Mutational analysis of a nanobody against a Cannabis sativa MATH domain-containing protein

The target is a MATH domain-containing protein from Cannabis sativa: MKKEWGFEQIISLETFKDVHNGYVVNDSCVFGAEVFIINQTAPIFATLSVVQRRFIDNFIFRWEIKEFSKIMNKYEHNSQVFSSGGIEWHLSIGPNGQLSRDGKSLAMFLMMEHPKESTTYVEFCLRVIDQLNSKHKEFKVNKCYPGRNNGWGASLMSLEDLHNNSNYYVVKDTLILEVDFSLISRTKVSTSSKPTKIIN

The starting nanobody, numbered sequentially rather than by an antibody scheme, is: QVQLVESGGGMVQPGGSLRLSCAASGFTFSDIVSSWVRRAPGKGPEWVSYINANGGTTIYADSVKGRFTISRDNAKNTLYLQMNSLKPEDTALYYCARVLYADYGAQKYWGQGTQVTVSS

Folding the sequences together gives this model.
Amino acid sequence: MKKEWGFEQIISLETFKDVHNGYVVNDSCVFGAEVFIINQTAPIFATLSVVQRRFIDNFIFRWEIKEFSKIMNKYEHNSQVFSSGGIEWHLSIGPNGQLSRDGKSLAMFLMMEHPKESTTYVEFCLRVIDQLNSKHKEFKVNKCYPGRNNGWGASLMSLEDLHNNSNYYVVKDTLILEVDFSLISRTKVSTSSKPTKIIN
Amino acid sequence: QVQLVESGGGMVQPGGSLRLSCAASGFTFSDIVSSWVRRAPGKGPEWVSYINANGGTTIYADSVKGRFTISRDNAKNTLYLQMNSLKPEDTALYYCARVLYADYGAQKYWGQGTQVTVSS
């Protein structure tokens, strides 16, 4: 049985590099492969799609926390549920520092609401918005969500810096947080049809 | 694959004691911050206690101070909650929540919970 298969050429370099064809976007491209695995009981087909930012519906979620002084001593404060890339999420912060590594920082997590049986790979950026000077505190995450109660995040900034009146992260008792998705994997499993090739 | 398994729940009379455990597996990092959180019937989550990675800092909710003690055994990767002088108000589903810190981020985990019922 032959163990390796492939294509000699998918597309010419001339066609690939032409910006009007859409294969290279923002100095990046996406390649995919579909693998068909047969077992003794029934064929199982899996399709993996990797969705780039411009194709993710609602790829930014902005969370404005008004009256921040009323929640700043809480162990945990959660956003409303939102949908991005066909997945429901919420944001979670530790305003009193007790979720952070040093106990003195604002920790922020992206939580998946209805974990799927399969693993979802996600790339996103967490932000604390500098409301005046655009010097946002940012942390990039490139991780898998294993389909159970968990989330990915970081300690984004010290609480000392967050509350410093010379900084502009809390303005008029309002804190602004964001999550910005750059990539979401999506997996479909089927027993009834051939996999569809995915080219993005 | 990280798993958190809570155990040690059960039914107890007021004034009784229970010890909860939260065993963790699949961690590749040692820097873990841990908490106990509880959810009473019809209520949202209530934080109970916190312990830092080396066990040097513990913090308790006012409702449990003096009655509950959080501890950890890093060699067994297990979190404990000793609950003494239990009251009916302590009846809840108890979860461990753990945050694993690494160079490239932090991951928050919750277990499925263990039920504590305090009734006469």

All structures and binding effects here are computed, not measured, and may be mistaken.

Round 1. K108Q ranks far worse than the starting design, which remains the parent sequence. In the binder's CDR3, K108 forms a salt bridge with target E76, lies against target F109 and M111, and pairs its backbone with that of target G151. Glutamine is shorter and uncharged, and the variant has no reliable placement, which suggests that the salt bridge helps anchor the loop.

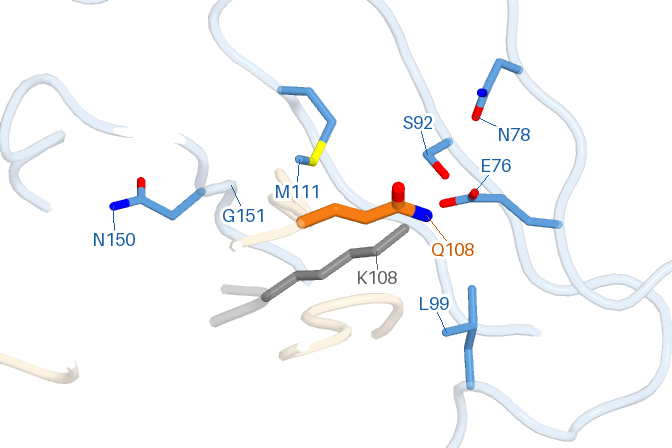
K108Q near target E76, M111 and G151, with the old side chain in gray, the new one in orange and target residues in blue. In every panel, a dashed line is a polar contact in that particular model; a bond that most other predictions lack is treated as absent in the text.

Round 2. Y101H is expected to hurt. The CDR3 tyrosine rests against target S100 and R101 and hydrogen-bonds to target S155 and the backbone of L99 and R101. Histidine, perhaps for lack of reach, holds no stable contact. The binder shifts and finds contacts elsewhere, but its D31 loses a salt bridge to target R101 and its Y50 leaves target Q98.

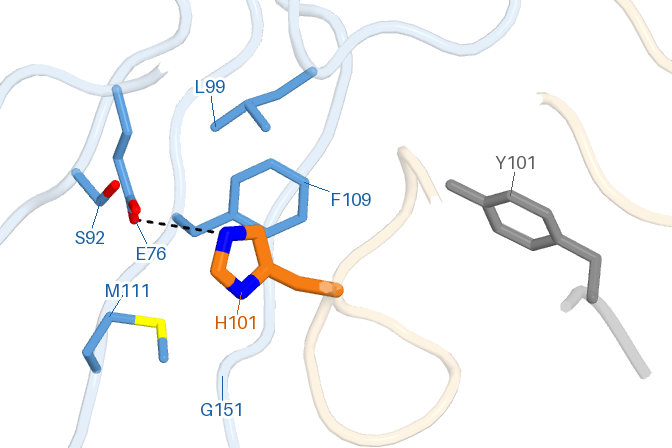
Y101H, shown with target E76, L99 and F109.

Round 3. With Y50D, the design ranks worse. The CDR2 tyrosine lies against target Q98, a contact that a short, charged aspartate is probably ill suited to replace. No dependable binding geometry emerges.

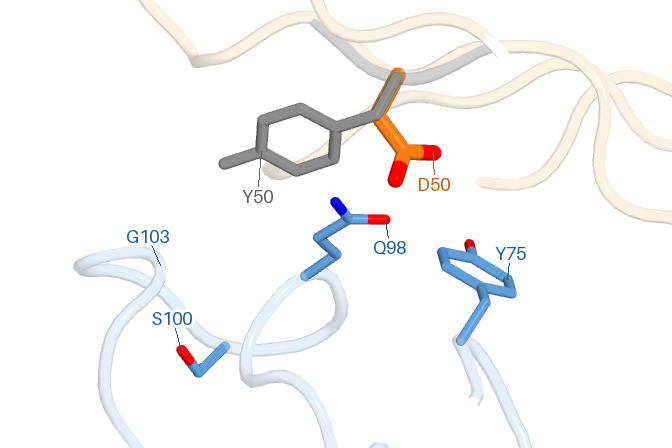
Y50D beside target Y75, Q98 and S100.

Round 4. K108D is expected to hurt greatly. It puts a negative charge where the binder's lysine pairs with target E76, and removes most of the aliphatic chain that covers target F109 and M111. Repulsion and lost packing could both explain why the complex cannot be modelled with confidence.

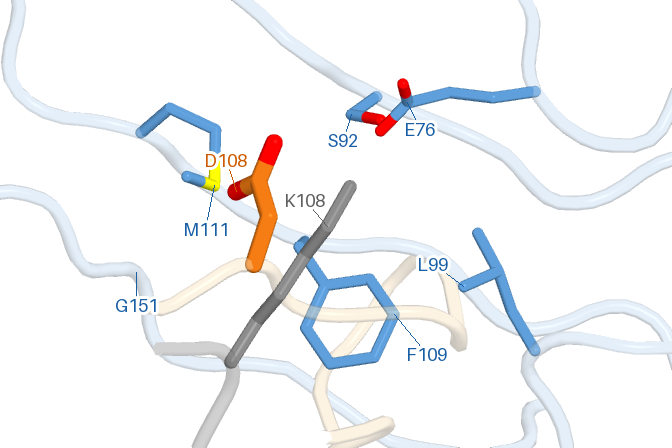
K108D among target E76, F109 and M111.

Round 5. The A106S variant ranks far worse. Binder A106, in CDR3, sits against target F109 while its backbone hydrogen-bonds to that of target G153. Serine adds only a hydroxyl, yet the binder's position becomes uncertain, possibly because a polar group is costly to bury beside the aromatic ring.

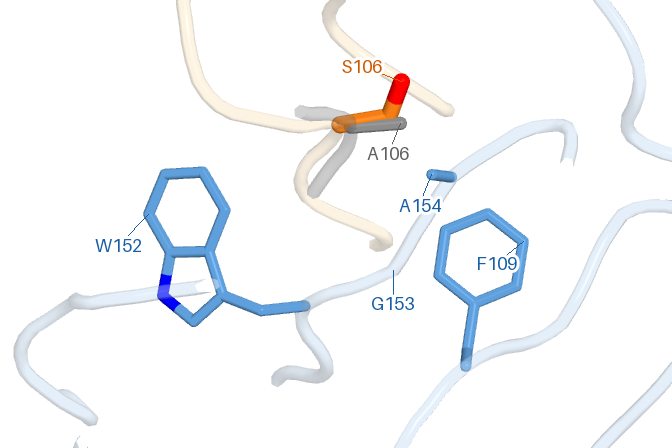
A106S next to target F109, W152 and G153.

Round 6. K108V ranks far worse than the parent sequence. Valine is hydrophobic, which might suit target F109 and M111, but it is short, branched and unable to pair with target E76. The lack of a settled pose suggests that hydrophobicity alone cannot replace lysine's length and charge.

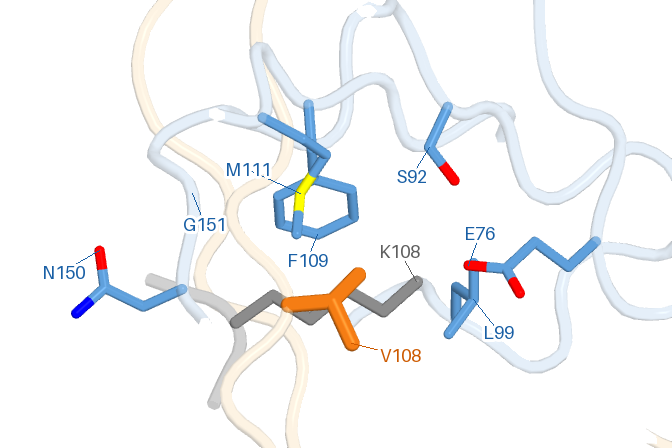
K108V with target E76, F109 and M111.

Round 7. Q107K is expected to hurt substantially. The CDR3 glutamine lies against target W152, between binder residues that pair with the target's backbone. A positive charge may be unwelcome here, but the variant gives no trustworthy pose from which to confirm the cause.

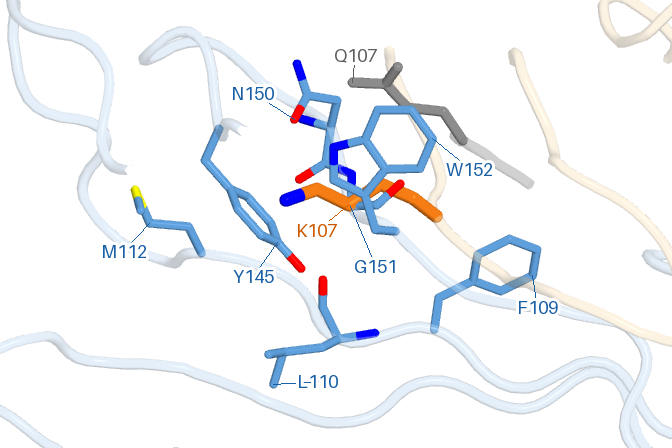
Q107K near target N150, G151 and W152.

Round 8. V99I leaves the ranking essentially unchanged. Isoleucine preserves this CDR3 position's contact with target F109 and also reaches target L99. The site appears to accept the extra methyl group without rewarding it, and the parent sequence keeps valine.

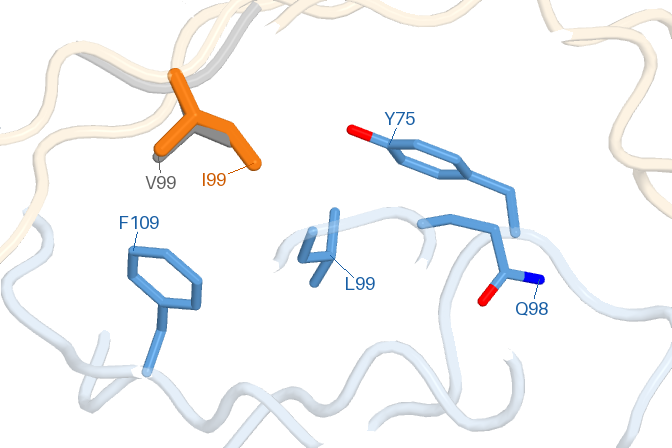
V99I beside target L99 and F109.

Round 9. The design carrying Y101V ranks worse. Valine has neither the ring that lies along target S100 and R101 nor a hydroxyl for hydrogen bonding, and the binder is not reliably placed. Together with Y101H, this points to a need for tyrosine's length and polar tip.

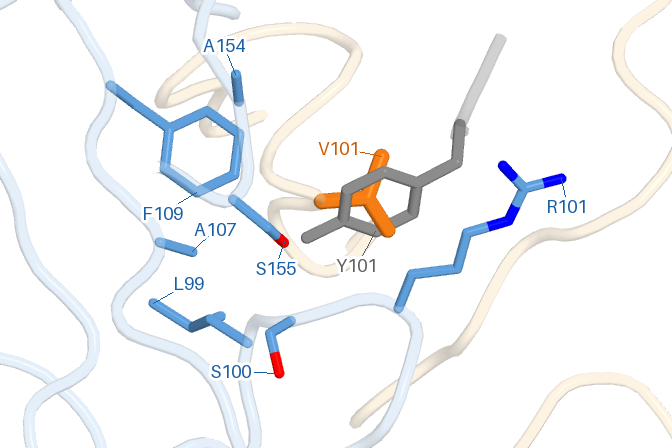
Y101V among target L99, S100, R101 and S155.

Round 10. Q107M is expected to help and enters the parent sequence. Methionine, flexible and nonpolar, keeps the contact with target W152 and extends to target N150. The pose also shifts: in the binder's framework, R39 gains a salt bridge with target E113, and P45 meets target N78 and H90. Meanwhile binder D31 leaves target R101, and binder W47 leaves target Q98. The benefit may owe as much to this repositioning as to the methionine's own contacts.

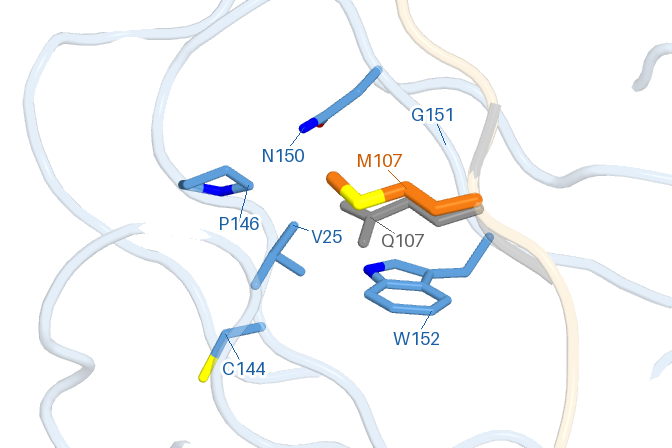
Q107M with target N150, G151 and W152.

Round 11. Together, Y101G, M107F and K108D rank far worse. They remove the tyrosine that holds target L99 to R101, put a rigid ring beside target W152, and replace the lysine that bonds to target E76 and now also S92. No credible pose results. K108D was very damaging alone and may suffice as an explanation, so phenylalanine at binder position 107 cannot be judged.

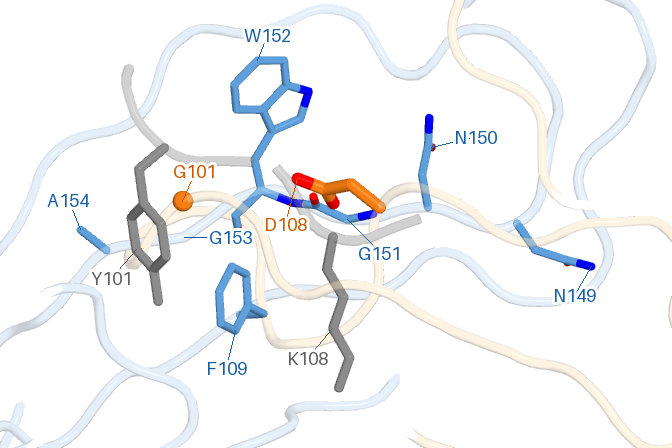
K108D and Y101G, shown with target F109, G151 and W152.

Round 12. T57Q ranks far better and is carried forward. The CDR2 threonine has no persistent contact with the target, whereas glutamine hydrogen-bonds to target Q98. Its longer side chain probably carries an amide across a gap that threonine cannot span, adding an attachment to a residue already touched by binder Y50.

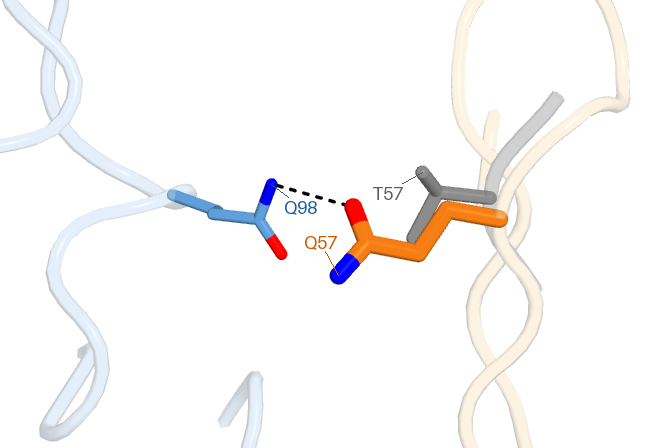
T57Q and target Q98.

Round 13. The combination of S35F, Y50N and M107I is expected to hurt severely. In the parent sequence, S35 of CDR1 touches target Y75, Y50 touches target Y75 and Q98, and M107 rests on target W152. Crowding, loss of an aromatic surface and branching near the backbone are the respective possible causes, but the variant's pose is uncertain and their effects cannot be separated.

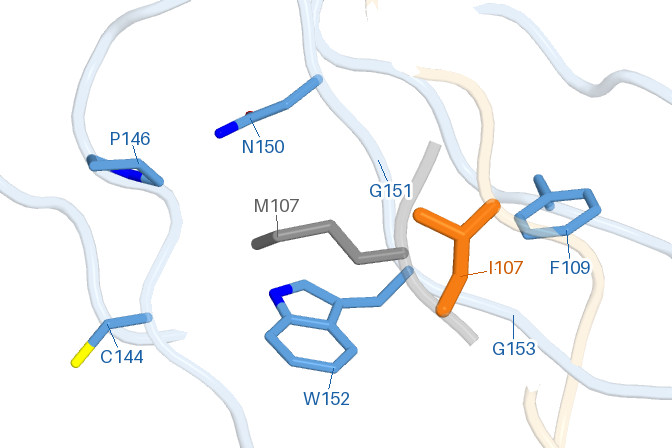
M107I near target N150, W152 and G153.

Round 14. M107Q ranks far worse, so methionine stays. Local contacts do not explain this, since glutamine still touches target W152 and adds a hydrogen bond to target N150. The binder moves, however, and although its D31 regains the salt bridge to target R101, its Q57, P45 and W47 lose contacts with target Q98, H90 and K74, respectively. Position 107 may therefore act through the overall pose.

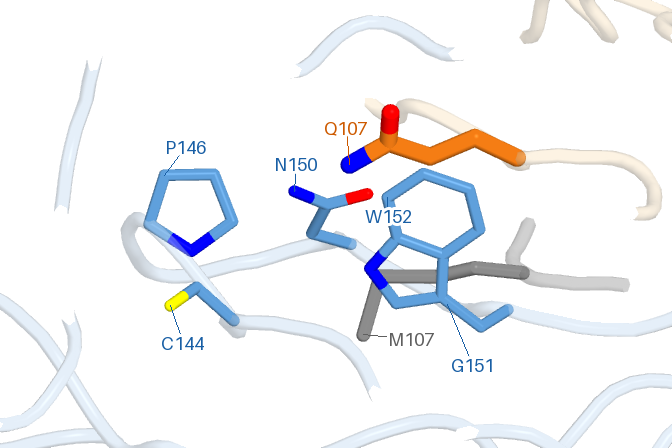
M107Q beside target P146, N150 and W152.

Round 15. A106R is expected to hurt greatly. A long, charged side chain replaces the methyl group facing target F109, and no convincing complex is obtained. Arginine probably cannot fit while the binder's backbone stays paired with target G153.

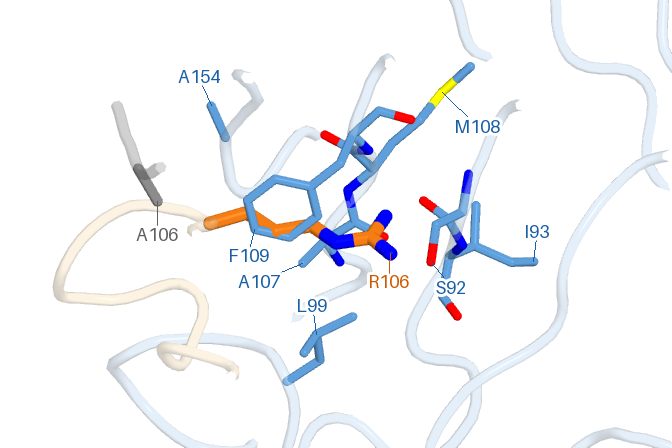
A106R among target L99, A107 and F109.

Round 16. With S35L, G105T and A106W, the design ranks far worse. Each mutation adds bulk: at S35 against target Y75, at G105 where it grazes target F139, G153 and A154, and at A106 against target F109. The variant cannot be placed reliably. Earlier results at binder position 106 make the tryptophan a likely contributor, although its effect is not isolated.

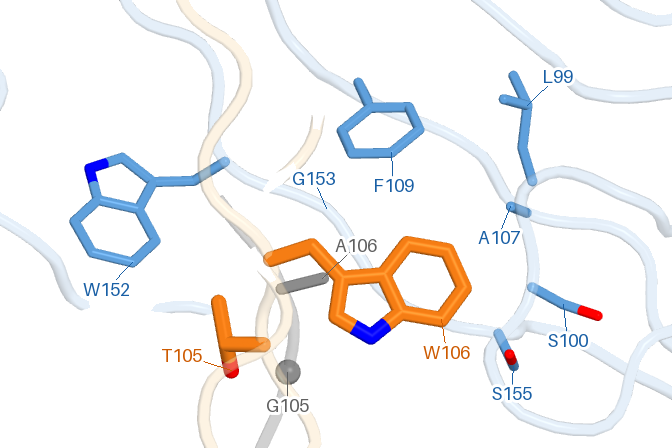
A106W and G105T with target F109, W152 and G153.

Round 17. Y50F, A102D and M107Q together are expected to help, and all enter the parent sequence. Binder F50 keeps the contacts with target Y75 and Q98, suggesting that the hydroxyl is dispensable. Binder D102 makes a backbone hydrogen bond with target R101, which alanine only brushed, and binder Q107 stays on target W152. Elsewhere, binder P45 gains a backbone hydrogen bond with target N78, while binder Y101 loses its bond to the backbone of target S100. Because M107Q alone ranks far worse, its companions apparently compensate, but neither can be credited individually.

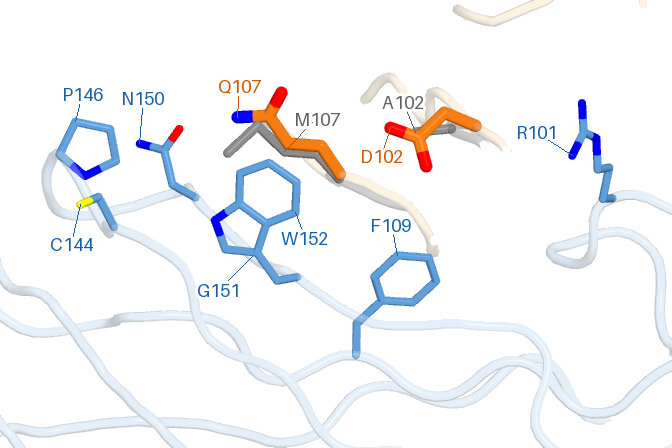
M107Q and A102D, shown with target R101, N150 and W152.

Round 18. The variant combining F50L, G105S and K108S ranks far worse. Binder L50 loses target Y75 and only skims target Q98, while binder S105 makes marginal contacts, as glycine did. Binder S108 still touches target F109 and M111 and pairs with the backbone of G151, but lacks the bonds to target E76 and S92. Contacts made by binder S35, P45 and W47 also disappear. The result fits the earlier dependence on lysine, though the other mutations may share responsibility.

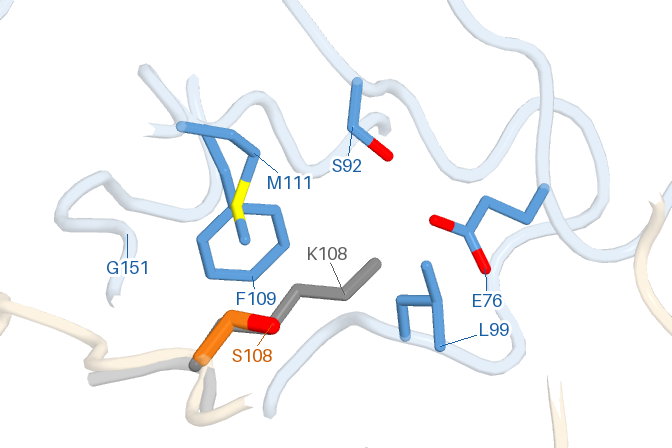
K108S among target E76, S92, F109 and M111.

The best design overall comes from round 17 and ranks far better than the start. It carries Y50F, T57Q and A102D, with position 107 back at glutamine, and its interface is predicted with confidence.

Its sequence is: QVQLVESGGGMVQPGGSLRLSCAASGFTFSDIVSSWVRRAPGKGPEWVSFINANGGQTIYADSVKGRFTISRDNAKNTLYLQMNSLKPEDTALYYCARVLYDDYGAQKYWGQGTQVTVSS

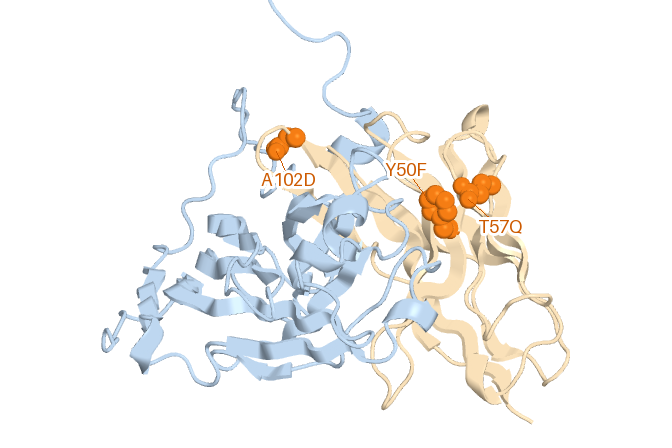
The whole final complex, with the target in pale blue, the binder in pale orange and side chains that differ from the start as orange spheres.

The predictions favor a binder whose CDR3 and adjoining framework pair with the target strand from N149 to G153, through the backbones of binder A106, K108 and W110. Position 106 appears to need a small nonpolar side chain against target F109. Position 108 favors lysine, whose chain covers target F109 and M111 and whose charged tip reaches target E76 and S92. Between them, glutamine or methionine can lie on target W152, with the preference depending on the rest of the binder. Position 99 accepts valine or isoleucine.

Along the target loop from Q98 to R101, the models favor tyrosine at binder position 101, glutamine at 57 to hydrogen-bond with target Q98, and an aromatic ring at 50 against target Y75 and Q98. Binder D102 and D103 engage target R101 through a backbone hydrogen bond and a salt bridge, respectively. Framework R39, P45 and W47 extend the interface to target E113, N78 and Y75, although these binder positions were not varied.

The binder changes to avoid, according to the predictions, are removing or reversing the charge at 108, adding polarity or bulk at 106, shortening 101, and placing lysine at 107 or aspartate at 50. Larger residues at 35 and 105 also warrant caution, but they were examined only alongside other mutations.